Scientist: What is the target, and where on it does the binder sit?

Colleague: It is a hemerythrin-like domain-containing protein from Pseudoduganella. The binder, a nanobody, sits against a helical surface.

Scientist: Here are the sequences, each numbered consecutively, without an antibody numbering scheme.

Target: MEQQCLPADMVLGEPTLDTAHGKTFAALVNTLALPEDQFMAAYGDVVDGIETDFRYEEQLMESFQCPDAALHRAQHARMLAGLHHAESALMQGDADPAHRALRALVDWLPFHIVTQDRHLLRMVRQGNGAAPVPAY

Starting nanobody: QVQLVESGGGLVQPGGSLRLSCAASGFTFSESGMNWYRQVPGQGLEWVTSISSKGGTKYADSVKGRFTVSRDNPKSTVSLQMNSLKPEDTGVYYCMALLDIDTFEFHWGQGTQVTVSS

Co-folded model of the target and the binder:
């Protein structure tokens, strides 16, 4: 699996997480650039991918009994609430909330990665030593 | 001041039904997306359903076909009809308003307990 273009300051140094983050950013950028007749299906795929990635991270937090998991989960819930709300509007023919949600996520997700996901990886490595994180 | 007040929770047997309600005030309800989340014991928050300002709905796979979300904009309320309840549905159910999608600004209610047990 090829790593997508990801700014260096967001690279965590864990291949599984870095690959997933790169794919997510590529999907956000590519979907925002799509013609309107392709946007609805692509948006749904982005939401599904993000749900999968967040579920994986939450499983890691559970497996390693990470402290502060509540804050990390709350950020996931916040992003998903916006994405699901916008998807509901999109299914009624109003794409504006979906474009705005993706744009907002492009701005907000880097903060989430460099704070919460970096912290998660640090906790995993403290509890698991140098062992690789589980595959998806 | 934004306020969301959930009600309608309680104890019910498996296979039963409950209807949750969320009364909203302090913001333009008719322009806001509304969500239901639940806190399952021993797990994190789980998204249950969303309803857009224009009535579009989406459901988590675990509740699809059993739960129905609706809104009454004149009364500033969102409701969750829960049918065919299972023990796995036990948790605290939160209403959540998405106040600004550009910044993911939101507000949570206080929650209402739903318990599905024999």
């Amino acid at each position: 699996m090829e790593q997508q273009c990801l700014p260096a300051d967001m690279v965590l140094g864990e291949p599984t997480l870095d690959t997933a983050h790169g794919k997510t950013f590529a999907a956000l950028v590519n979907t925002l650039a799509l013609p309107e007749d392709q946007f609805m299906a692509a948006y749904g795929d982005v939401v599904d991918g993000i749900e999968t990635d967040f579920r994986y991270e939450e499983q890691l937090m559970e497996s390693f009994q990470c402290p502060d998991a509540a804050l990390h989960r709350a950020q996931h819930a916040r992003m998903l609430a916006g994405l699901h709300h916008a998807e509901s509007a999109l299914m009624q023919g109003d794409a504006d909330p979906a474009h705005r949600a993706l744009r907002a996520l492009v701005d907000w997700l880097p903060f989430h990665i460099v704070t919460q996901d970096r912290h998660l990886l640090r906790m995993v490595r403290q509890g698991n030593g140098a062992a690789p994180v589980p595959a998806y | 001041q934004v306020q969301l007040v959930e009600s309608g929770g309680g104890l019910v047997q498996p296979g039963g039904s409950l209807r949750l309600s969320c009364a909203a005030s302090g913001f333009t309800f008719s322009e806001s997306g509304m969500n239901w989340y639940r806190q399952v014991p021993g797990q994190g928050l789980e998204w249950v359903t969303s309803i857009s300002s224009k009535g579009g709905t989406k459901y988590a796979d675990s509740v699809k076909g059993r739960f129905t979300v609706s809104r009454d904009n004149p009364k500033s309320t969102v409701s969750l009809q829960m049918n065919s309840l299972k023990p796995e549905d036990t948790g605290v159910y939160y209403c959540m308003a998405l106040l600004d999608i550009d910044t993911f600004e939101f507000h949570w209610g206080q929650g209402t307990q739903v318990t599905v047990s024999s």

How do they meet?

Colleague: The nanobody's CDR3 covers the target's R78, G82 and A101, while framework residues meet A77, A81 and H84, and CDR2 lies by E87 and S88. All structures and binding effects here are predictions from assessing modelled interfaces, not measurements.

Scientist: What does the nanobody mutation D102→Y, in CDR3, do?

Colleague: It is predicted to destabilize the complex relative to the start. D102 forms a salt bridge with the target's R100, which neutral tyrosine cannot replace. The variant has no reliable modelled placement, so the lost charge is only a likely cause.

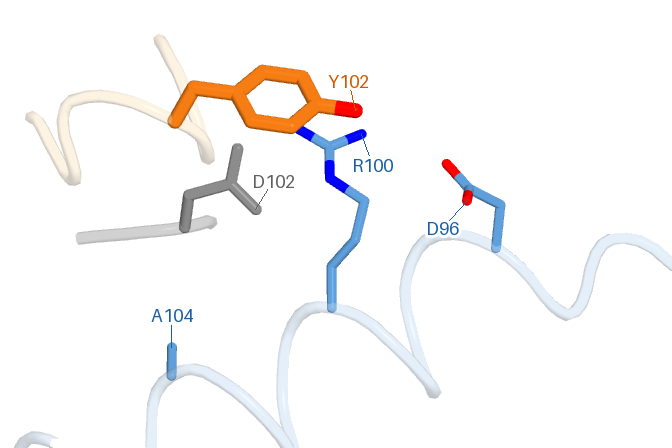
D102→Y overlaid on the earlier pose, with the old side chain gray, the new one orange and target D96, R100 and A104 blue. Dashes in these pictures mark polar contacts in a single prediction; some don't hold up in repeat predictions, and the text doesn't count them.

Scientist: And G55→E with G56→S, in CDR2?

Colleague: The pair underperforms in silico, so the starting design stays. Both glycines graze the target's Q92, and G56 also brushes S88. Side chains might crowd this spot or restrict the loop, but the variant's pose is too uncertain to tell.

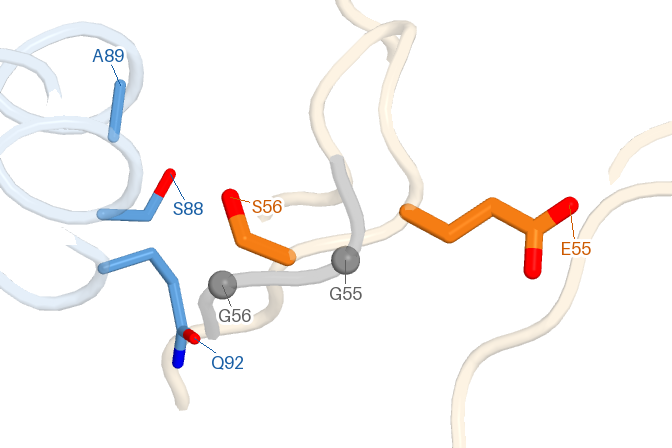
G55→E and G56→S beside target S88, A89 and Q92.

Scientist: How does F104→W fare in CDR3?

Colleague: It brings a predicted loss. F104 nestles among the target's R78, G82, A101, A104 and L105, and its backbone hydrogen-bonds to R78. Tryptophan yields no dependable pose, perhaps because its larger ring does not fit.

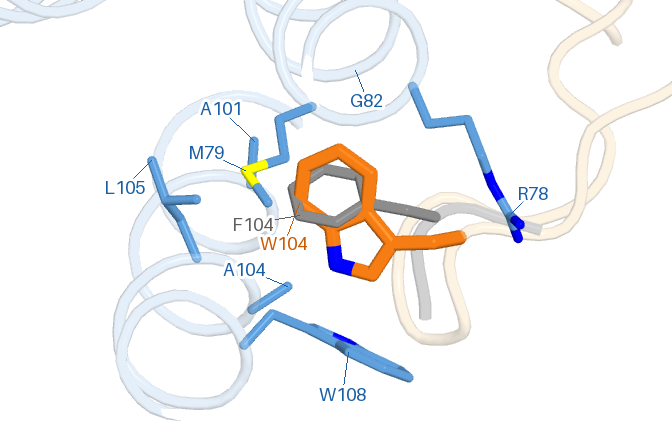
F104→W among target R78, G82, A101, L105 and W108.

Scientist: What about L98→M with F106→T, both in CDR3?

Colleague: That is a large predicted gain, and the variant becomes the running best. L98 lies against the target's G82 and H85, whereas M98 covers A81 and G82. F106 leans on the target's R78, which the smaller threonine only skims. Flexible methionine may suit that flat patch, or removing the ring may relieve crowding; neither mutation can take the credit alone.

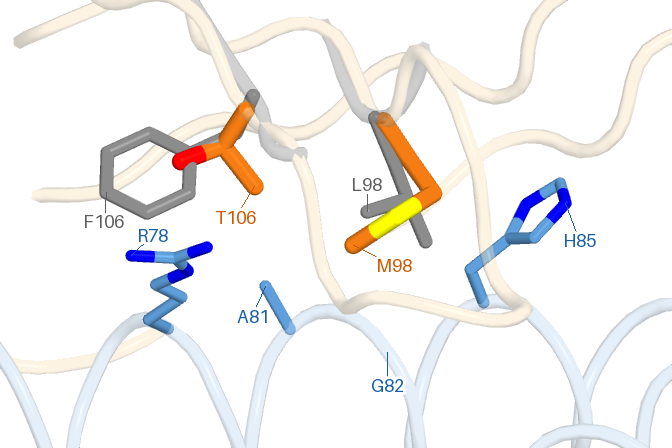
L98→M and F106→T near target R78, A81, G82 and H85.

Scientist: Building on that, G56→T in CDR2 with E105→T in CDR3?

Colleague: The variant underperforms the running best in silico. Glycine's backbone hydrogen-bonds to the target's Q92; threonine also bonds to Q92 and adds contact with S88. Position 105 hardly reaches the target's R78 either way. However, the nanobody's S52 loses contact with target A89, and its K58 no longer rests against E87, so a local addition may cost fit nearby.

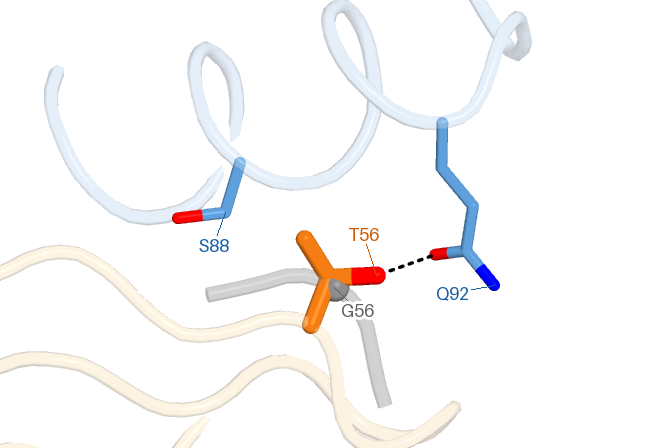
G56→T beside target S88 and Q92.

Scientist: What happens with M98→F?

Colleague: The complex is predicted to be less stable. Phenylalanine keeps methionine's contacts with the target's A81 and G82 and adds H85, while the nanobody's Q43 gains a backbone hydrogen bond to target R73. But its S52 and I101 lose touch with target A89 and P97, respectively, suggesting that the ring shifts how the loops sit.

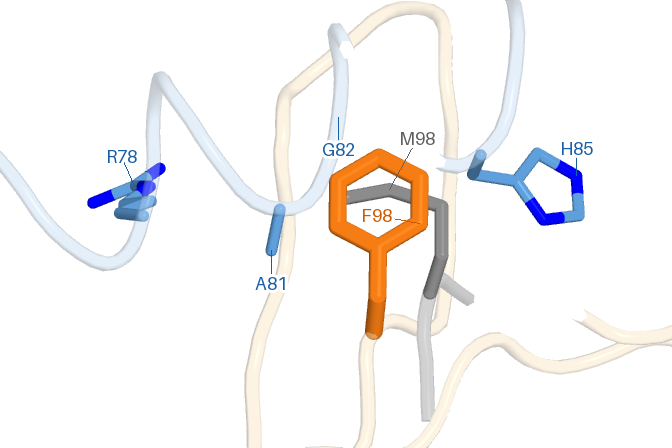
M98→F against target A81, G82 and H85.

Scientist: And D102→E together with F104→Y?

Colleague: Together they give a large predicted loss. Glutamate keeps the salt bridge to the target's R100. Tyrosine keeps most of phenylalanine's contacts, which now include target M79 and W108, and hydrogen-bonds to the backbone of A101. Elsewhere, the nanobody's K58 gains a salt bridge to target E51, but its Y37 loses its hold on A81. A hydroxyl may be costly in such nonpolar surroundings, though these contacts do not clearly explain so large a drop.

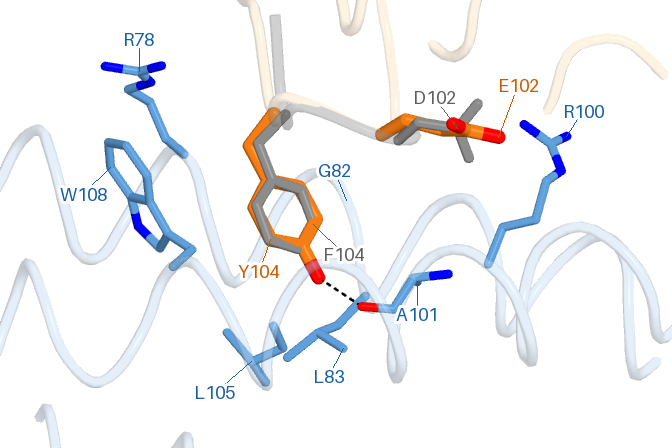
D102→E and F104→Y near target R78, R100, A101 and W108.

Scientist: What of S50→P with S53→T, in CDR2?

Colleague: The prediction is essentially unchanged, and the running best stays. Proline rests on the target's H84 as serine does, and position 53 remains at the fringe of H85. Similar contacts fit the similar outcome.

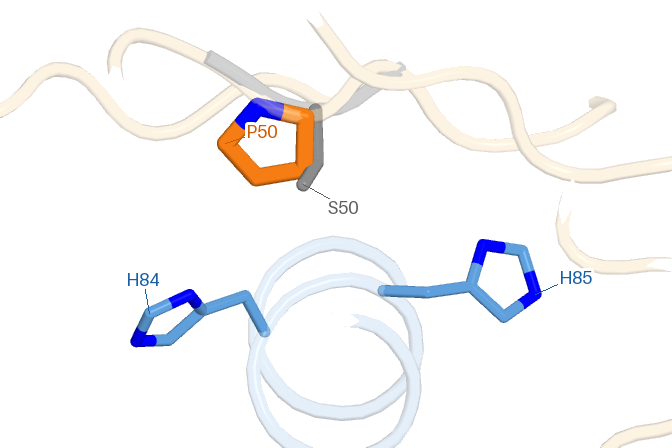
S50→P beside target H84 and H85.

Scientist: How about F104→D?

Colleague: It is predicted to destabilize the complex severely. Phenylalanine fills a largely hydrophobic pocket lined by the target's M79, G82, A101, A104, L105 and W108. Aspartate would leave it underfilled and bury a charge, a plausible reason why no convincing pose emerges.

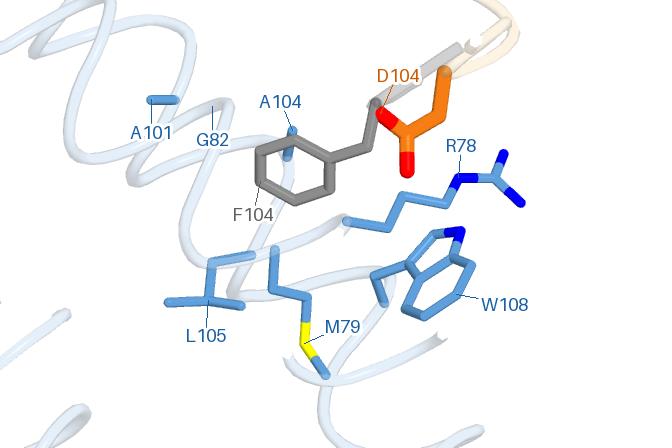
F104→D overlaid on the earlier pose, among target M79, A104, L105 and W108.

Scientist: And K58→H in CDR2, with M96→A in CDR3?

Colleague: This variant underperforms in silico. Histidine trades lysine's salt bridge with the target's E87 for a hydrogen bond, and also touches S88 and M91. Alanine loses methionine's contact with target A81 and makes no consistent replacement. Either the lost charge pair or the lost nonpolar cover could be responsible.

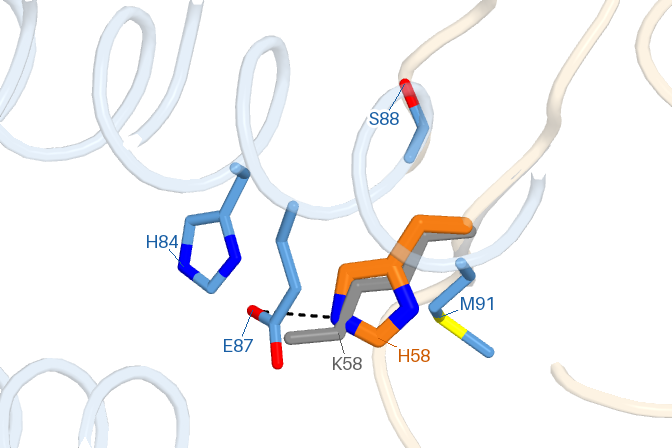
K58→H near target H84, E87, S88 and M91.

Scientist: What does S52→G do in CDR2?

Colleague: It is predicted to stabilize the complex and is carried forward in the new running best. Serine contacts the target's A89, while glycine merely brushes S88. Elsewhere, the nanobody's G33 gains a backbone hydrogen bond to target H85, and its L45 settles against R73 with another. Its Y37 lets go of target A81, and its K58 lies less closely against E87. Removing the side chain seems to let the whole nanobody reseat.

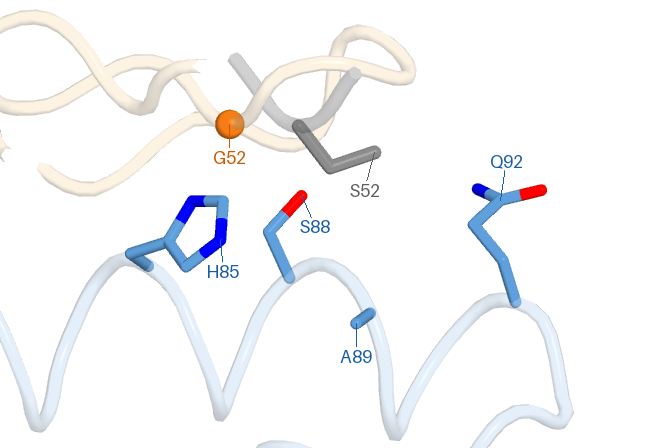
S52→G beside target H85, S88, A89 and Q92.

Scientist: From there, T106→S?

Colleague: A predicted loss follows. Threonine now sits against the target's R78, which serine scarcely reaches. The nanobody's L45 leaves target R73, and its K54 swaps contact with Q92 for a salt bridge to D94. New hydrogen bonds from its G44 to target E62 and its W47 to H84 apparently do not compensate. Threonine's methyl may help steady the arrangement.

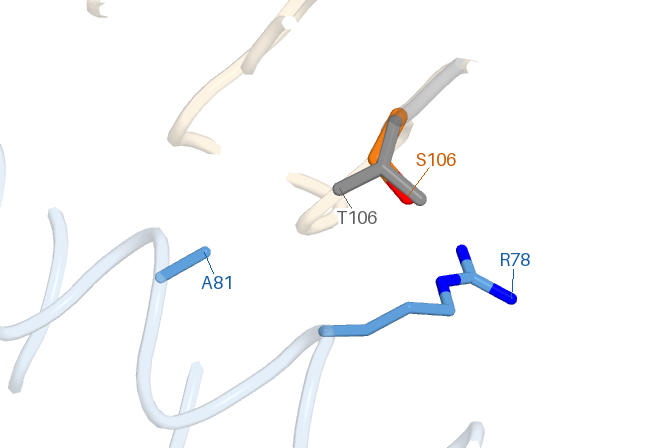
T106→S near target R78 and A81.

Scientist: What about G33→I in CDR1, with M96→N?

Colleague: They underperform by a wide margin in silico, with no trustworthy placement. In the running best, G33's backbone bonds to the target's H85, and M96 covers A77 and A81. Isoleucine may obstruct that close approach, and polar asparagine is a poor match for alanines, but their effects cannot be separated.

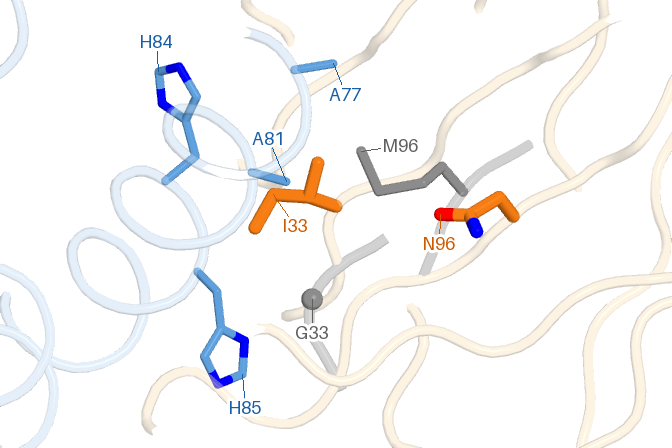
G33→I and M96→N near target A77, A81, H84 and H85.

Scientist: And E31→T in CDR1, with M98→H?

Colleague: They come out about level in silico and are not kept. Position 31 stays marginal to the target's H85, and histidine matches methionine's contacts with A81, G82 and H85. The nanobody's F104 gains contact with target A101, while its I101 loses A86 and P97. So position 98 appears to tolerate some rings, at least in this combination.

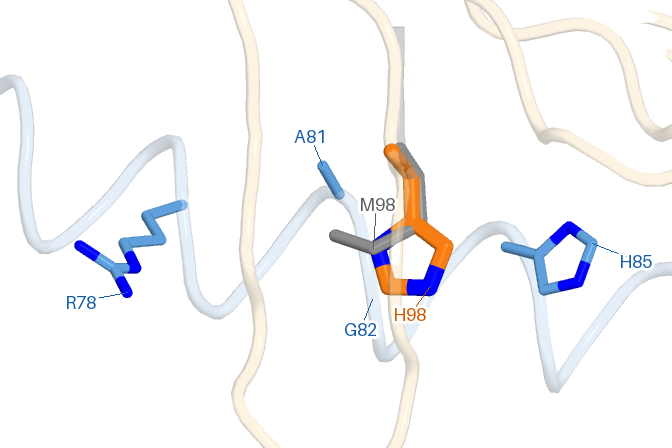
M98→H against target A81, G82 and H85.

Scientist: How do G56→V and T106→Y fare?

Colleague: They are predicted to destabilize the complex greatly. G56's backbone now hydrogen-bonds to the target's S88, and T106 rests on R78. Both replacements add bulk, so crowding is plausible, but the modelled pose is too unsure to locate the problem.

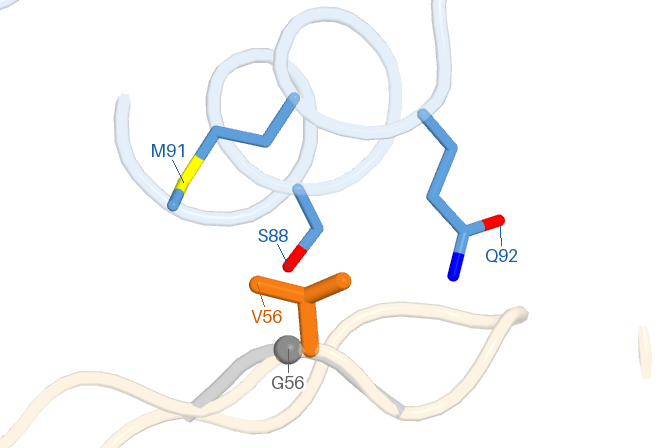
G56→V beside target S88, M91 and Q92.

Scientist: What about I101→H, in CDR3?

Colleague: The predicted loss is large. Isoleucine fits among the target's G82, A86, P97, R100 and A101, a mostly nonpolar hollow. Histidine is flatter and more polar, which may be why the variant finds no well-defined position on the target.

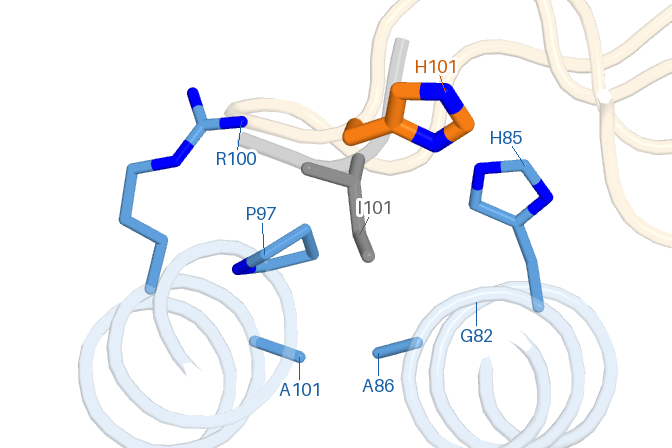
I101→H among target G82, A86, P97, R100 and A101.

Scientist: And G33→N with K54→D, in CDR1 and CDR2?

Colleague: That variant heavily underperforms in silico and cannot be placed reliably. Asparagine may disturb G33's backbone bond to the target's H85. Aspartate shortens the side chain lying along target Q92 and reverses its charge not far from the acidic D94. Either could matter.

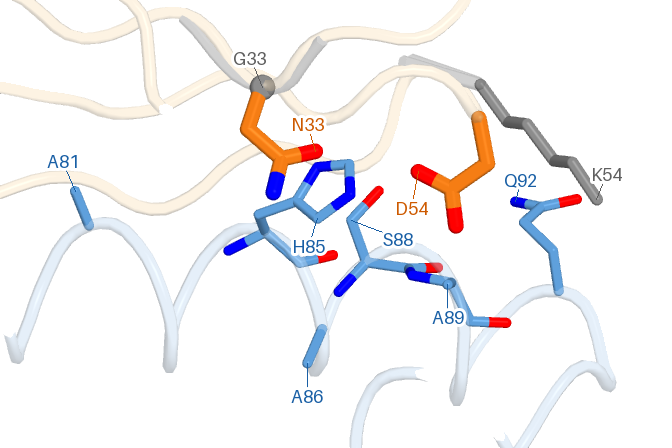
G33→N and K54→D overlaid on the earlier pose, near target H85, S88 and Q92.

Scientist: Which design comes out best overall?

Colleague: The one carrying L98→M, F106→T and S52→G. It far outperforms the start in silico and has a confidently modelled interface, though real binding is unknown.

Final nanobody: QVQLVESGGGLVQPGGSLRLSCAASGFTFSESGMNWYRQVPGQGLEWVTSIGSKGGTKYADSVKGRFTVSRDNPKSTVSLQMNSLKPEDTGVYYCMAMLDIDTFETHWGQGTQVTVSS

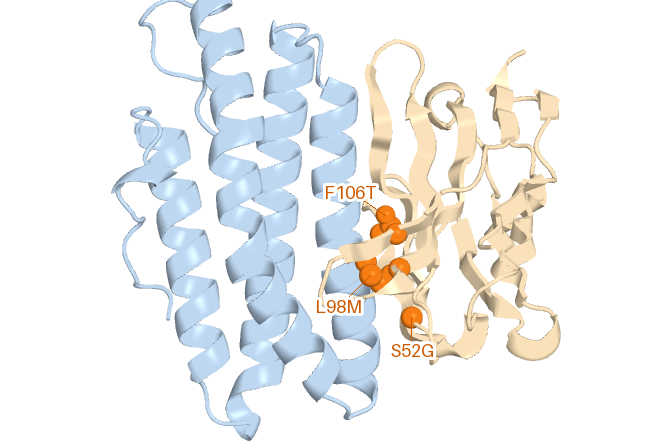
The whole final complex, with the target pale blue, the binder pale orange and side chains that differ from the start as orange spheres.

Scientist: So what does this target want from a binder?

Colleague: The predictions favor a hydrophobic CDR3 core: F104 in the pocket by the target's M79, L105 and W108, I101 in the hollow by A86 and P97, and methionines at 96 and 98 over A77, A81 and G82. Around it, they favor an acidic D102 facing target R100, a basic K58 facing D48, E51 and E87, and a compact T106 against R78. The nanobody's framework Y37, L45 and W47 add contacts with target A77, R73 and H84, respectively.

They also favor glycine at nanobody position 52, and probably at 33 and 56, where the backbone meets the target's H85 and S88, though the evidence for those two comes only from paired mutations. Avoid adding bulk there, putting polar groups at 101 or 104, enlarging the ring at 104 or shrinking 106 to serine. Extra contacts alone do not make a predicted gain, since what matters appears to be how the whole nanobody sits.